The target is dihydroneopterin aldolase from Alphaproteobacteria.

Target sequence: MTVTVTRHFHLEGLECACRIGAYDHERLGPQRVIIDAEIRLSGETEPQRDTLEATLNYDMIRSSILQIATSRHFDLQETLAREIFDSLAGLAGVTGVRVRTAKPEAYEDCRQIAYELSSLS

Starting nanobody (VHH) binder, numbered sequentially along the chain: QLQLVESGGGLVQAGGSMRLSCAASGTLKIRYMGWHRQAPGKQRELVARISKDFAYYDDSVKGRFTISRDNTKNTVYLQMNSLKVEDTAVYYCAATALARGIGDPGKVYWGQGTQVTVSS

Structure prediction before any mutation:
Amino acid sequence: MTVTVTRHFHLEGLECACRIGAYDHERLGPQRVIIDAEIRLSGETEPQRDTLEATLNYDMIRSSILQIATSRHFDLQETLAREIFDSLAGLAGVTGVRVRTAKPEAYEDCRQIAYELSSLS
Amino acid sequence: QLQLVESGGGLVQAGGSMRLSCAASGTLKIRYMGWHRQAPGKQRELVARISKDFAYYDDSVKGRFTISRDNTKNTVYLQMNSLKVEDTAVYYCAATALARGIGDPGKVYWGQGTQVTVSS
Repeated sequence: MTVTVTRHFHLEGLECACRIGAYDHERLGPQRVIIDAEIRLSGETEPQRDTLEATLNYDMIRSSILQIATSRHFDLQETLAREIFDSLAGLAGVTGVRVRTAKPEAYEDCRQIAYELSSLS
Repeated sequence: QLQLVESGGGLVQAGGSMRLSCAASGTLKIRYMGWHRQAPGKQRELVARISKDFAYYDDSVKGRFTISRDNTKNTVYLQMNSLKVEDTAVYYCAATALARGIGDPGKVYWGQGTQVTVSS
């Protein structure tokens, strides 16, 4: 029996002001959106030295998400999630991505409505 | 229905401060309240908006303006400090009411506007 080791970064609860939604009233300004991301990393890219240059700089995860989420109006969570997913999947050493977007203020009678896009099992 | 009553505008010298108030009346629950402004010859633009515990500010006013909300009175305030001539505009209160039923996407309600004039 062998132990399989996987490497992951998690970004949880990233709050941003995002222009999102298909209704006319949603086009007047940003809404609060909560974004979570999970990034699986190649075993081959595990740092061999304790230096920042040896790892995926996780600041890039946060900055990539914010750049996309604040770039323009999105009608659908699905589109926002796909663009974030594709951007994170393109980072060096990434072998899997999970992205979740949530609109906590869409309805009075539920906590949030969220969409998840994942290449992880 | 929702009605918005604005107050607090007027004339102020550059560098000065002013506070706008907007009270909402009616039976609708309000998701967002906020302020937009329209300078002569320009389009109405978002200044700030607030939900229960999240506030957004346009970059041109960050650090100078503060939006706050009294949910018990359905009233929103805009504290404007370090005012510039470029802040001169008609300021409109806006409120987004939540959907009340199936097929009701919600609606934006506007006040009539209050003039803010910043003199040099």

All structures and binding effects described here are computed predictions, not experimental measurements.

## Mutant 1: R49->F/P105->E

Binder R49, in CDR2, hydrogen-bonds to the backbone of target G29 and P30. Binder P105, in CDR3, rests on target Y23 and makes a backbone hydrogen bond to target H25. R49->F/P105->E is likely a setback relative to the starting design, which is kept. The mutant cannot be placed reliably on the target. Phenylalanine cannot supply arginine's hydrogen bonds, but either change could be responsible.

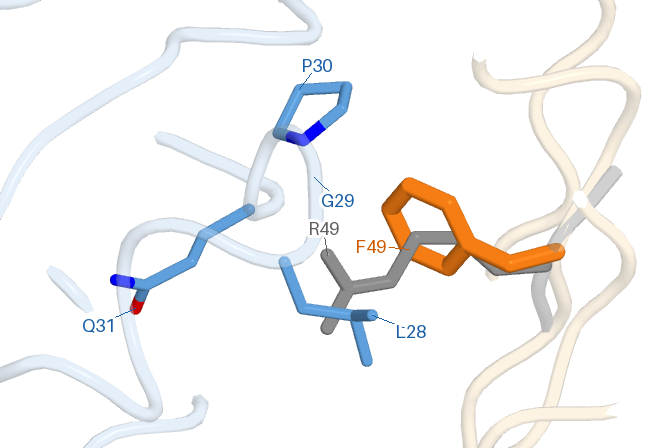
Binder R49->F beside target L28, G29, P30 and Q31, with the old side chain gray, the new one orange and target residues blue. In every panel, a dashed line is a polar contact in that particular model; only those that persist from model to model count as bonds in the text.

## Mutant 2: K29->S

Binder K29, in CDR1, forms a salt bridge with target E108. The predicted interface with K29->S is about as good as that of the starting design, and the change is not adopted. Serine hydrogen-bonds to the same glutamate, suggesting that a neutral polar contact can stand in for the charge pair.

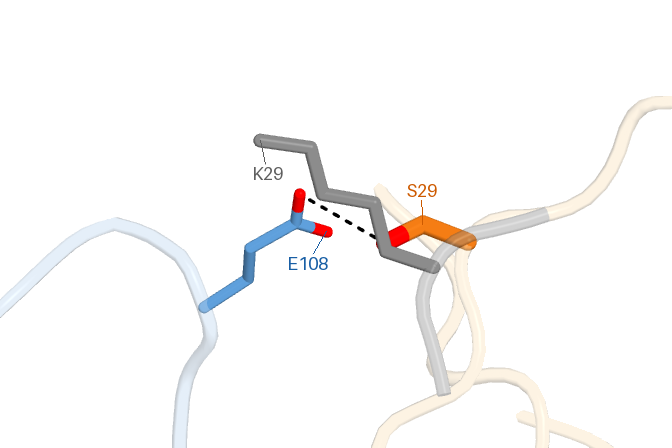
Binder K29->S beside target E108.

## Mutant 3: S51->D/G106->S

Binder S51, in CDR2, hydrogen-bonds to target E105, while binder G106, in CDR3, only grazes target H25. With S51->D/G106->S, the binder is expected to bind far less tightly than the starting design. No dependable bound structure emerges. Aspartate probably repels the target glutamate, although losing a flexible glycine may also matter.

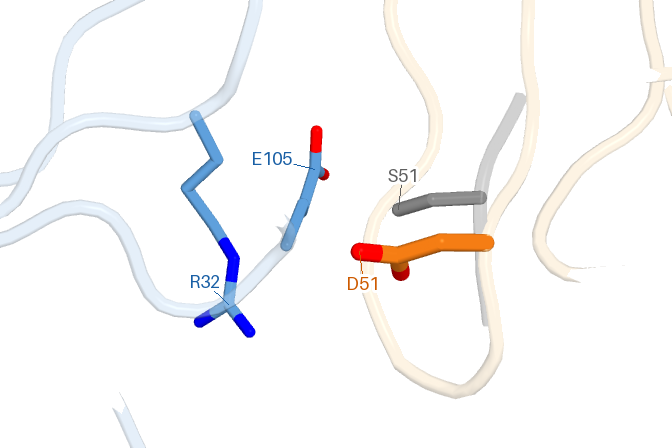
Binder S51->D beside target R32 and E105.

## Mutant 4: Y32->F

Binder Y32, in CDR1, lies against target E105 and hydrogen-bonds to it. According to the prediction, the Y32->F variant binds worse than the starting design. Its contacts are uncertain, but only the hydroxyl is removed, which suggests that the ring's polar tip helps at this site.

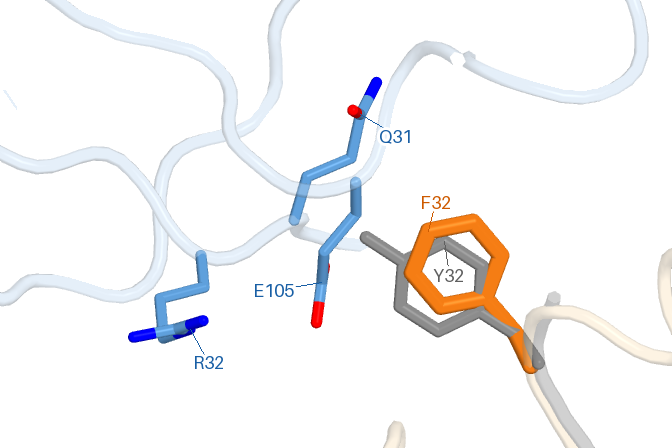
Binder Y32->F beside target Q31, R32 and E105.

## Mutant 5: S51->N/V108->S

Binder S51 hydrogen-bonds to target E105, and binder V108, in CDR3, sits against the target's helical H25 and L28. S51->N/V108->S is likely a step back from the starting design. The binding geometry is unresolved. Asparagine may be too large for serine's place, or the loss of valine may weaken a nonpolar patch; the two effects cannot be separated.

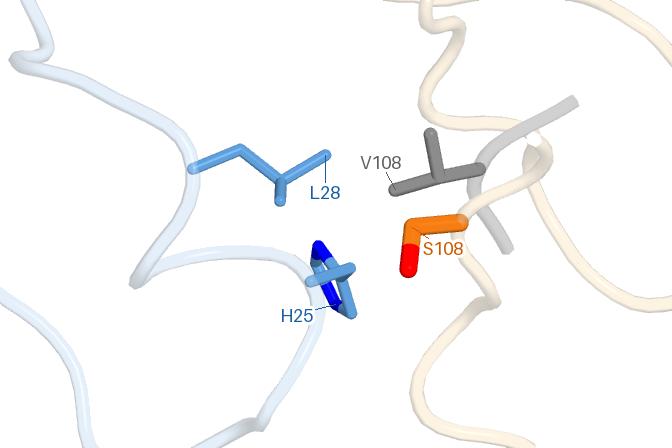
Binder V108->S beside target H25 and L28.

## Mutant 6: K29->T/S51->V

Binder K29 and S51 make polar contacts with target E108 and E105, respectively. The modelled interface for K29->T/S51->V is likely worse than that of the starting design. The new side chains cannot be located with confidence. Since binder position 29 tolerates serine, valine's lack of a hydroxyl is the more plausible cause, though it is not tested alone.

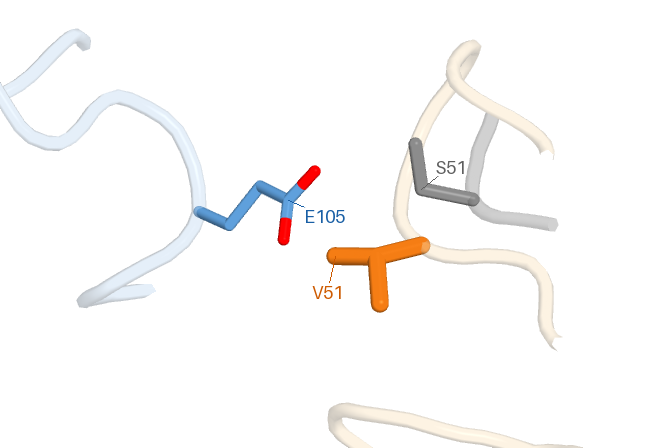
Binder S51->V beside target E105.

## Mutant 7: K29->N/F54->S

Binder K29 pairs with target E108, and binder F54, in CDR2, covers the target's strand residues A17 and R32. With K29->N/F54->S, the binder is expected to bind less tightly than the starting design. The model settles on no clear arrangement. Serine probably leaves bare the surface that the ring covers, and the asparagine may add to the loss.

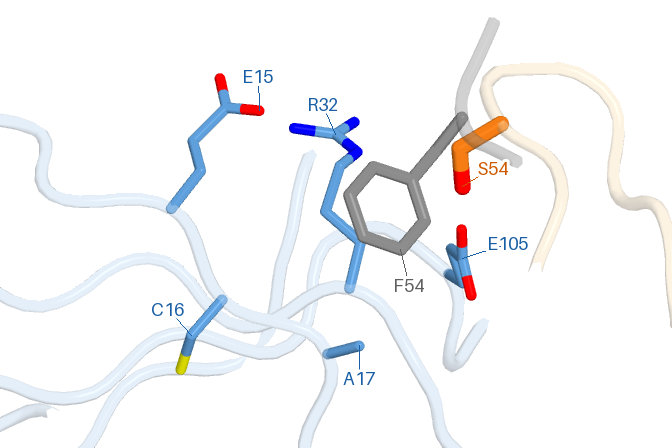
Binder F54->S beside target E15, C16, A17, R32 and E105.

## Mutant 8: R49->L/P105->I

Binder R49 engages the backbone of target G29 and P30, and binder P105 contacts target Y23 and H25. According to the prediction, R49->L/P105->I binds about as well as the starting design, which remains the best design so far.

Leucine still touches target G29 and isoleucine target Y23, but the hydrogen bonds at both positions disappear, as does the one from binder Y32 to target E105. Binder F54 gains contact with target Q31. Nonpolar packing may therefore offset the lost bonds, none of which appears indispensable.

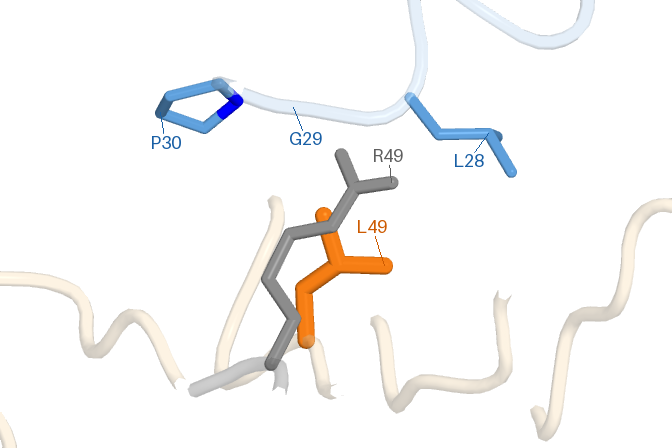
Binder R49->L beside target L28, G29 and P30.

## Mutant 9: Y32->T

Binder Y32 meets target E105 through both packing and a hydrogen bond. Y32->T is likely a major setback relative to the starting design. No trustworthy complex results. Threonine keeps a hydroxyl but has little of tyrosine's reach, and the milder predicted loss with phenylalanine suggests that the ring itself matters.

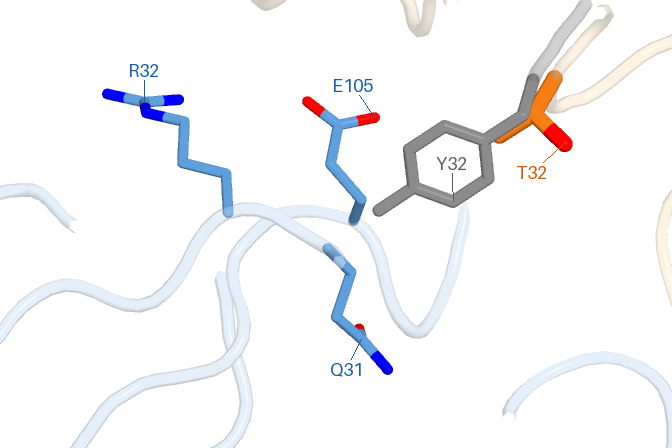
Binder Y32->T beside target Q31, R32 and E105.

## Mutant 10: R49->F/K52->R

Binder R49 bonds to the target loop at G29 and P30, whereas binder K52, also in CDR2, has no consistent target contact. The computed interface for R49->F/K52->R is likely worse than that of the starting design. Its contacts remain undefined. Both mutants carrying this phenylalanine fare poorly, hinting that a rigid ring fits badly against the loop, but neither isolates it.

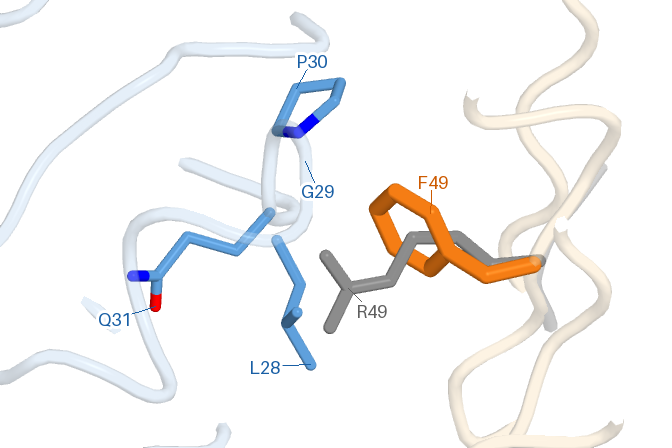
Binder R49->F beside target L28, G29, P30 and Q31.

## Mutant 11: R31->T/D53->P

Binder R31, in CDR1, hydrogen-bonds to the backbone of target E105, and binder D53, in CDR2, just brushes target R32. With R31->T/D53->P, binding is expected to be much weaker than in the starting design. The mutant has no well-defined placement. Threonine may fall short of the target backbone, proline may distort CDR2, or both.

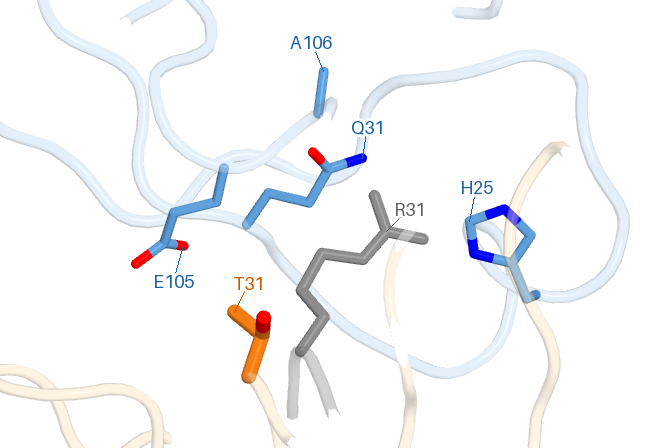
Binder R31->T beside target H25, Q31, E105 and A106.

## Mutant 12: Y56->H

Binder Y56, in CDR2, lies over target A17 and P30. According to the prediction, the Y56->H variant binds worse than the starting design. Although its position is uncertain, the smaller, more polar histidine is probably a poorer match for these nonpolar residues.

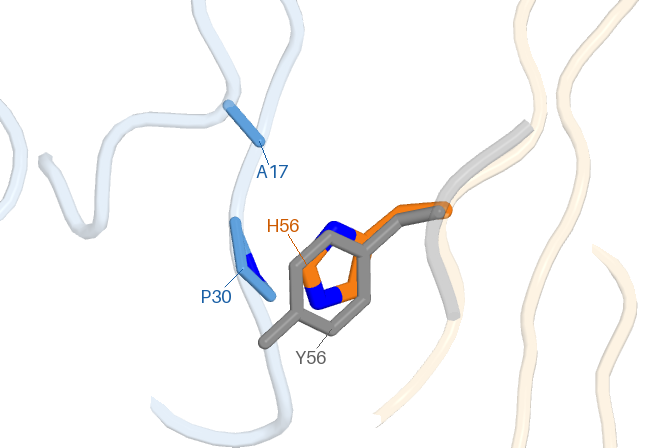
Binder Y56->H beside target A17 and P30.

## Mutant 13: L98->Y

Binder L98, in CDR3, leans on target E108. L98->Y is likely an improvement on the starting design, and this mutant becomes the best design so far. Tyrosine contacts both Y107 and E108 of the target, while binder R31 gains a hydrogen bond to target Q31 and packing against target A106. The broader aromatic side chain appears to cover more of this target loop and may help seat CDR1.

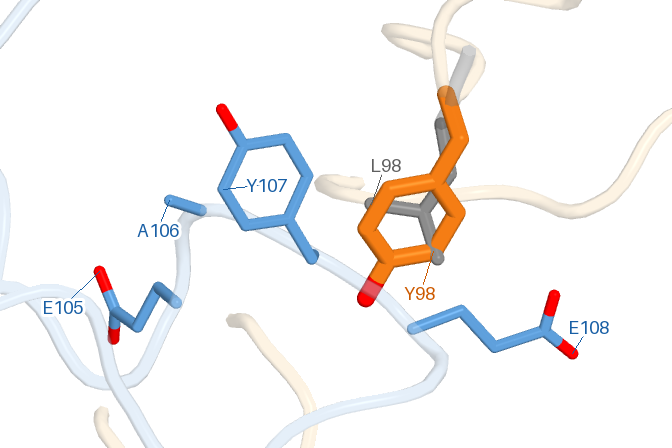
Binder L98->Y beside target E105, A106, Y107 and E108.

## Mutant 14: Y98->K

Binder Y98 spans target Y107 and E108. The predicted interface for Y98->K is worse than that of the best design so far, so tyrosine stays. Lysine touches only target E108, which gains a salt bridge with binder R100 and loses the one with binder K29. Extra positive charge thus seems merely to reshuffle the charge pairs, at the cost of contact with target Y107.

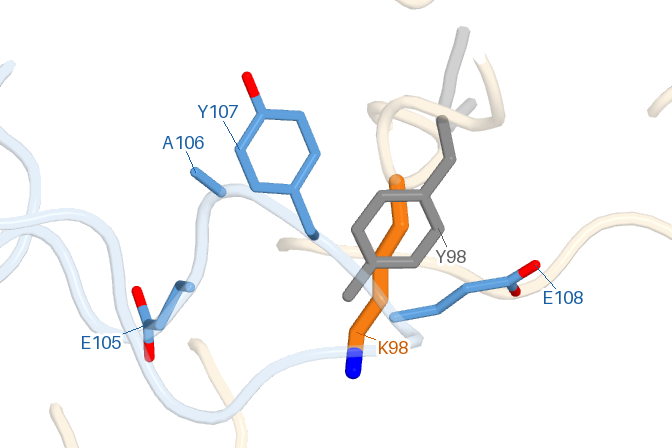
Binder Y98->K beside target E105, A106, Y107 and E108.

## Mutant 15: P105->D

Binder P105 rests on target Y23 and bonds through its backbone to target H25. With P105->D, the binder is expected to bind about as tightly as the best design so far, and proline is retained. Aspartate preserves both contacts, suggesting that they depend little on side-chain identity.

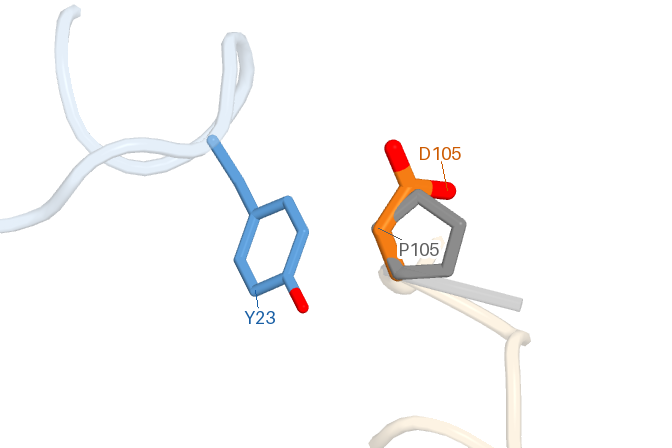
Binder P105->D beside target Y23.

## Mutant 16: D53->T

In the best design so far, binder D53 forms a salt bridge with target R32. According to the prediction, the D53->T variant binds better, and the change is carried forward with L98->Y.

Threonine hydrogen-bonds to both R32 and E105 of the target. Binder Y32 trades its packing on target E105 for packing on target Q31 and a hydrogen bond to the backbone of target R32. Binder F54 also reaches target Q31. A neutral hydroxyl may suit a spot between opposite charges better than aspartate, which attracts one but repels the other.

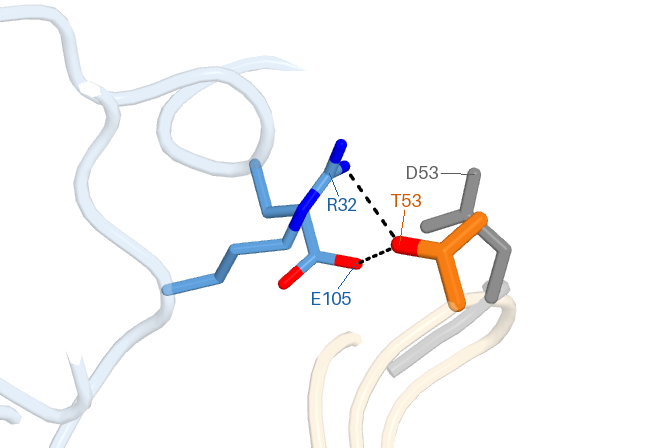
Binder D53->T beside target R32 and E105.

## Mutant 17: F54->Y/Y98->I

Binder F54 now covers target A17, Q31 and R32, and binder Y98 covers target Y107 and E108. F54->Y/Y98->I is likely a large setback from the best design so far, and neither change is kept. The prediction yields no reliable contacts. Isoleucine may miss target Y107, as leucine and lysine do, and the added hydroxyl at binder position 54 may be hard to accommodate. Their separate contributions are unknown.

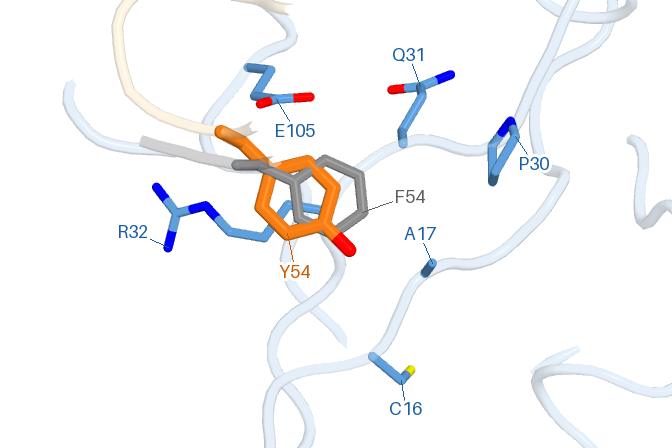
Binder F54->Y beside target A17, P30, Q31 and R32.

## Mutant 18: K29->S/F54->W

Binder K29 lies against target E108 and forms a salt bridge with it, while binder F54 contacts target A17, Q31 and R32. The modelled interface for K29->S/F54->W is likely better than that of the best design so far, and both changes are kept.

Serine hydrogen-bonds to target E108, and tryptophan adds target P30 to the old ring's contacts. Binder Y32 regains packing on target E105, while binder R31 loses its packing on target A106. Because K29->S alone makes little predicted difference in the starting design, the larger ring is the likelier source of the gain, although it is not tested separately.

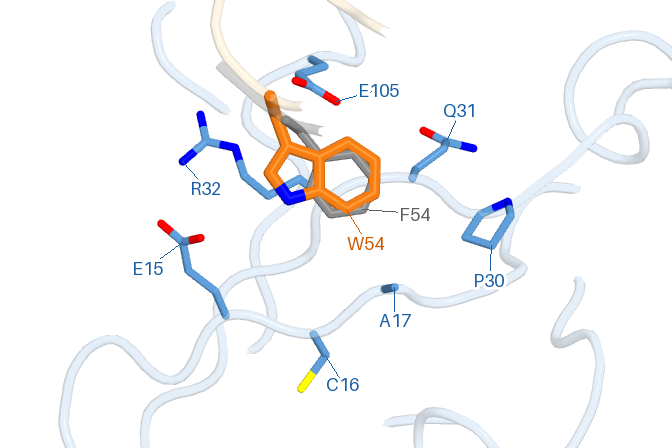
Binder F54->W beside target A17, P30, Q31 and R32.

## The resulting design and the target's preferences

The best design overall carries K29->S/D53->T/F54->W/L98->Y and is predicted to bind far better than the starting design. Its interface is modelled with moderate confidence.

Final sequence: QLQLVESGGGLVQAGGSMRLSCAASGTLSIRYMGWHRQAPGKQRELVARISKTWAYYDDSVKGRFTISRDNTKNTVYLQMNSLKVEDTAVYYCAATAYARGIGDPGKVYWGQGTQVTVSS

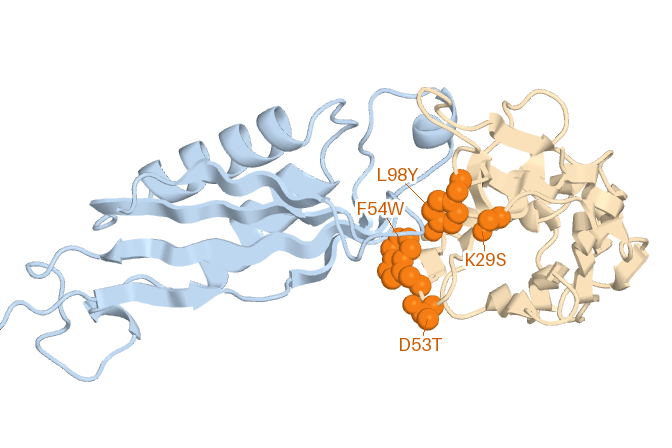
The whole final complex, with the target pale blue, the binder pale orange and side chains that differ from the start shown as orange spheres.

The predictions favor large aromatic side chains at four binder positions. W54 covers target A17, P30, Q31 and R32; binder Y56 shares target A17 and P30; and binder Y98 spans target Y107 and E108. Binder Y32 appears to need both ring and hydroxyl, and engages target Q31, R32 and E105.

Near the target's glutamates, small neutral hydroxyl residues fare well. Binder S51 bonds to target E105, and binder S29 to target E108, where lysine serves about equally. Threonine is preferred to aspartate at binder position 53, although its hydrogen bonds do not persist in the final model. Binder R31 and R49 reach the target backbone, at A106 and at G29 and P30 respectively. Binder T96 and V108 pack against target H25, and V108 joins the binder's framework H36 and W110 around target L28. Binder position 105 is more permissive, accepting aspartate, or isoleucine when paired with R49->L.

The predictions disfavor shrinking the aromatic residues or exchanging binder Y98 for a positive charge. Less certainly, because the evidence comes from paired changes, they also argue against aspartate, asparagine or valine at binder position 51, phenylalanine at 49, threonine at 31, proline at 53, tyrosine at 54 and serine at 108.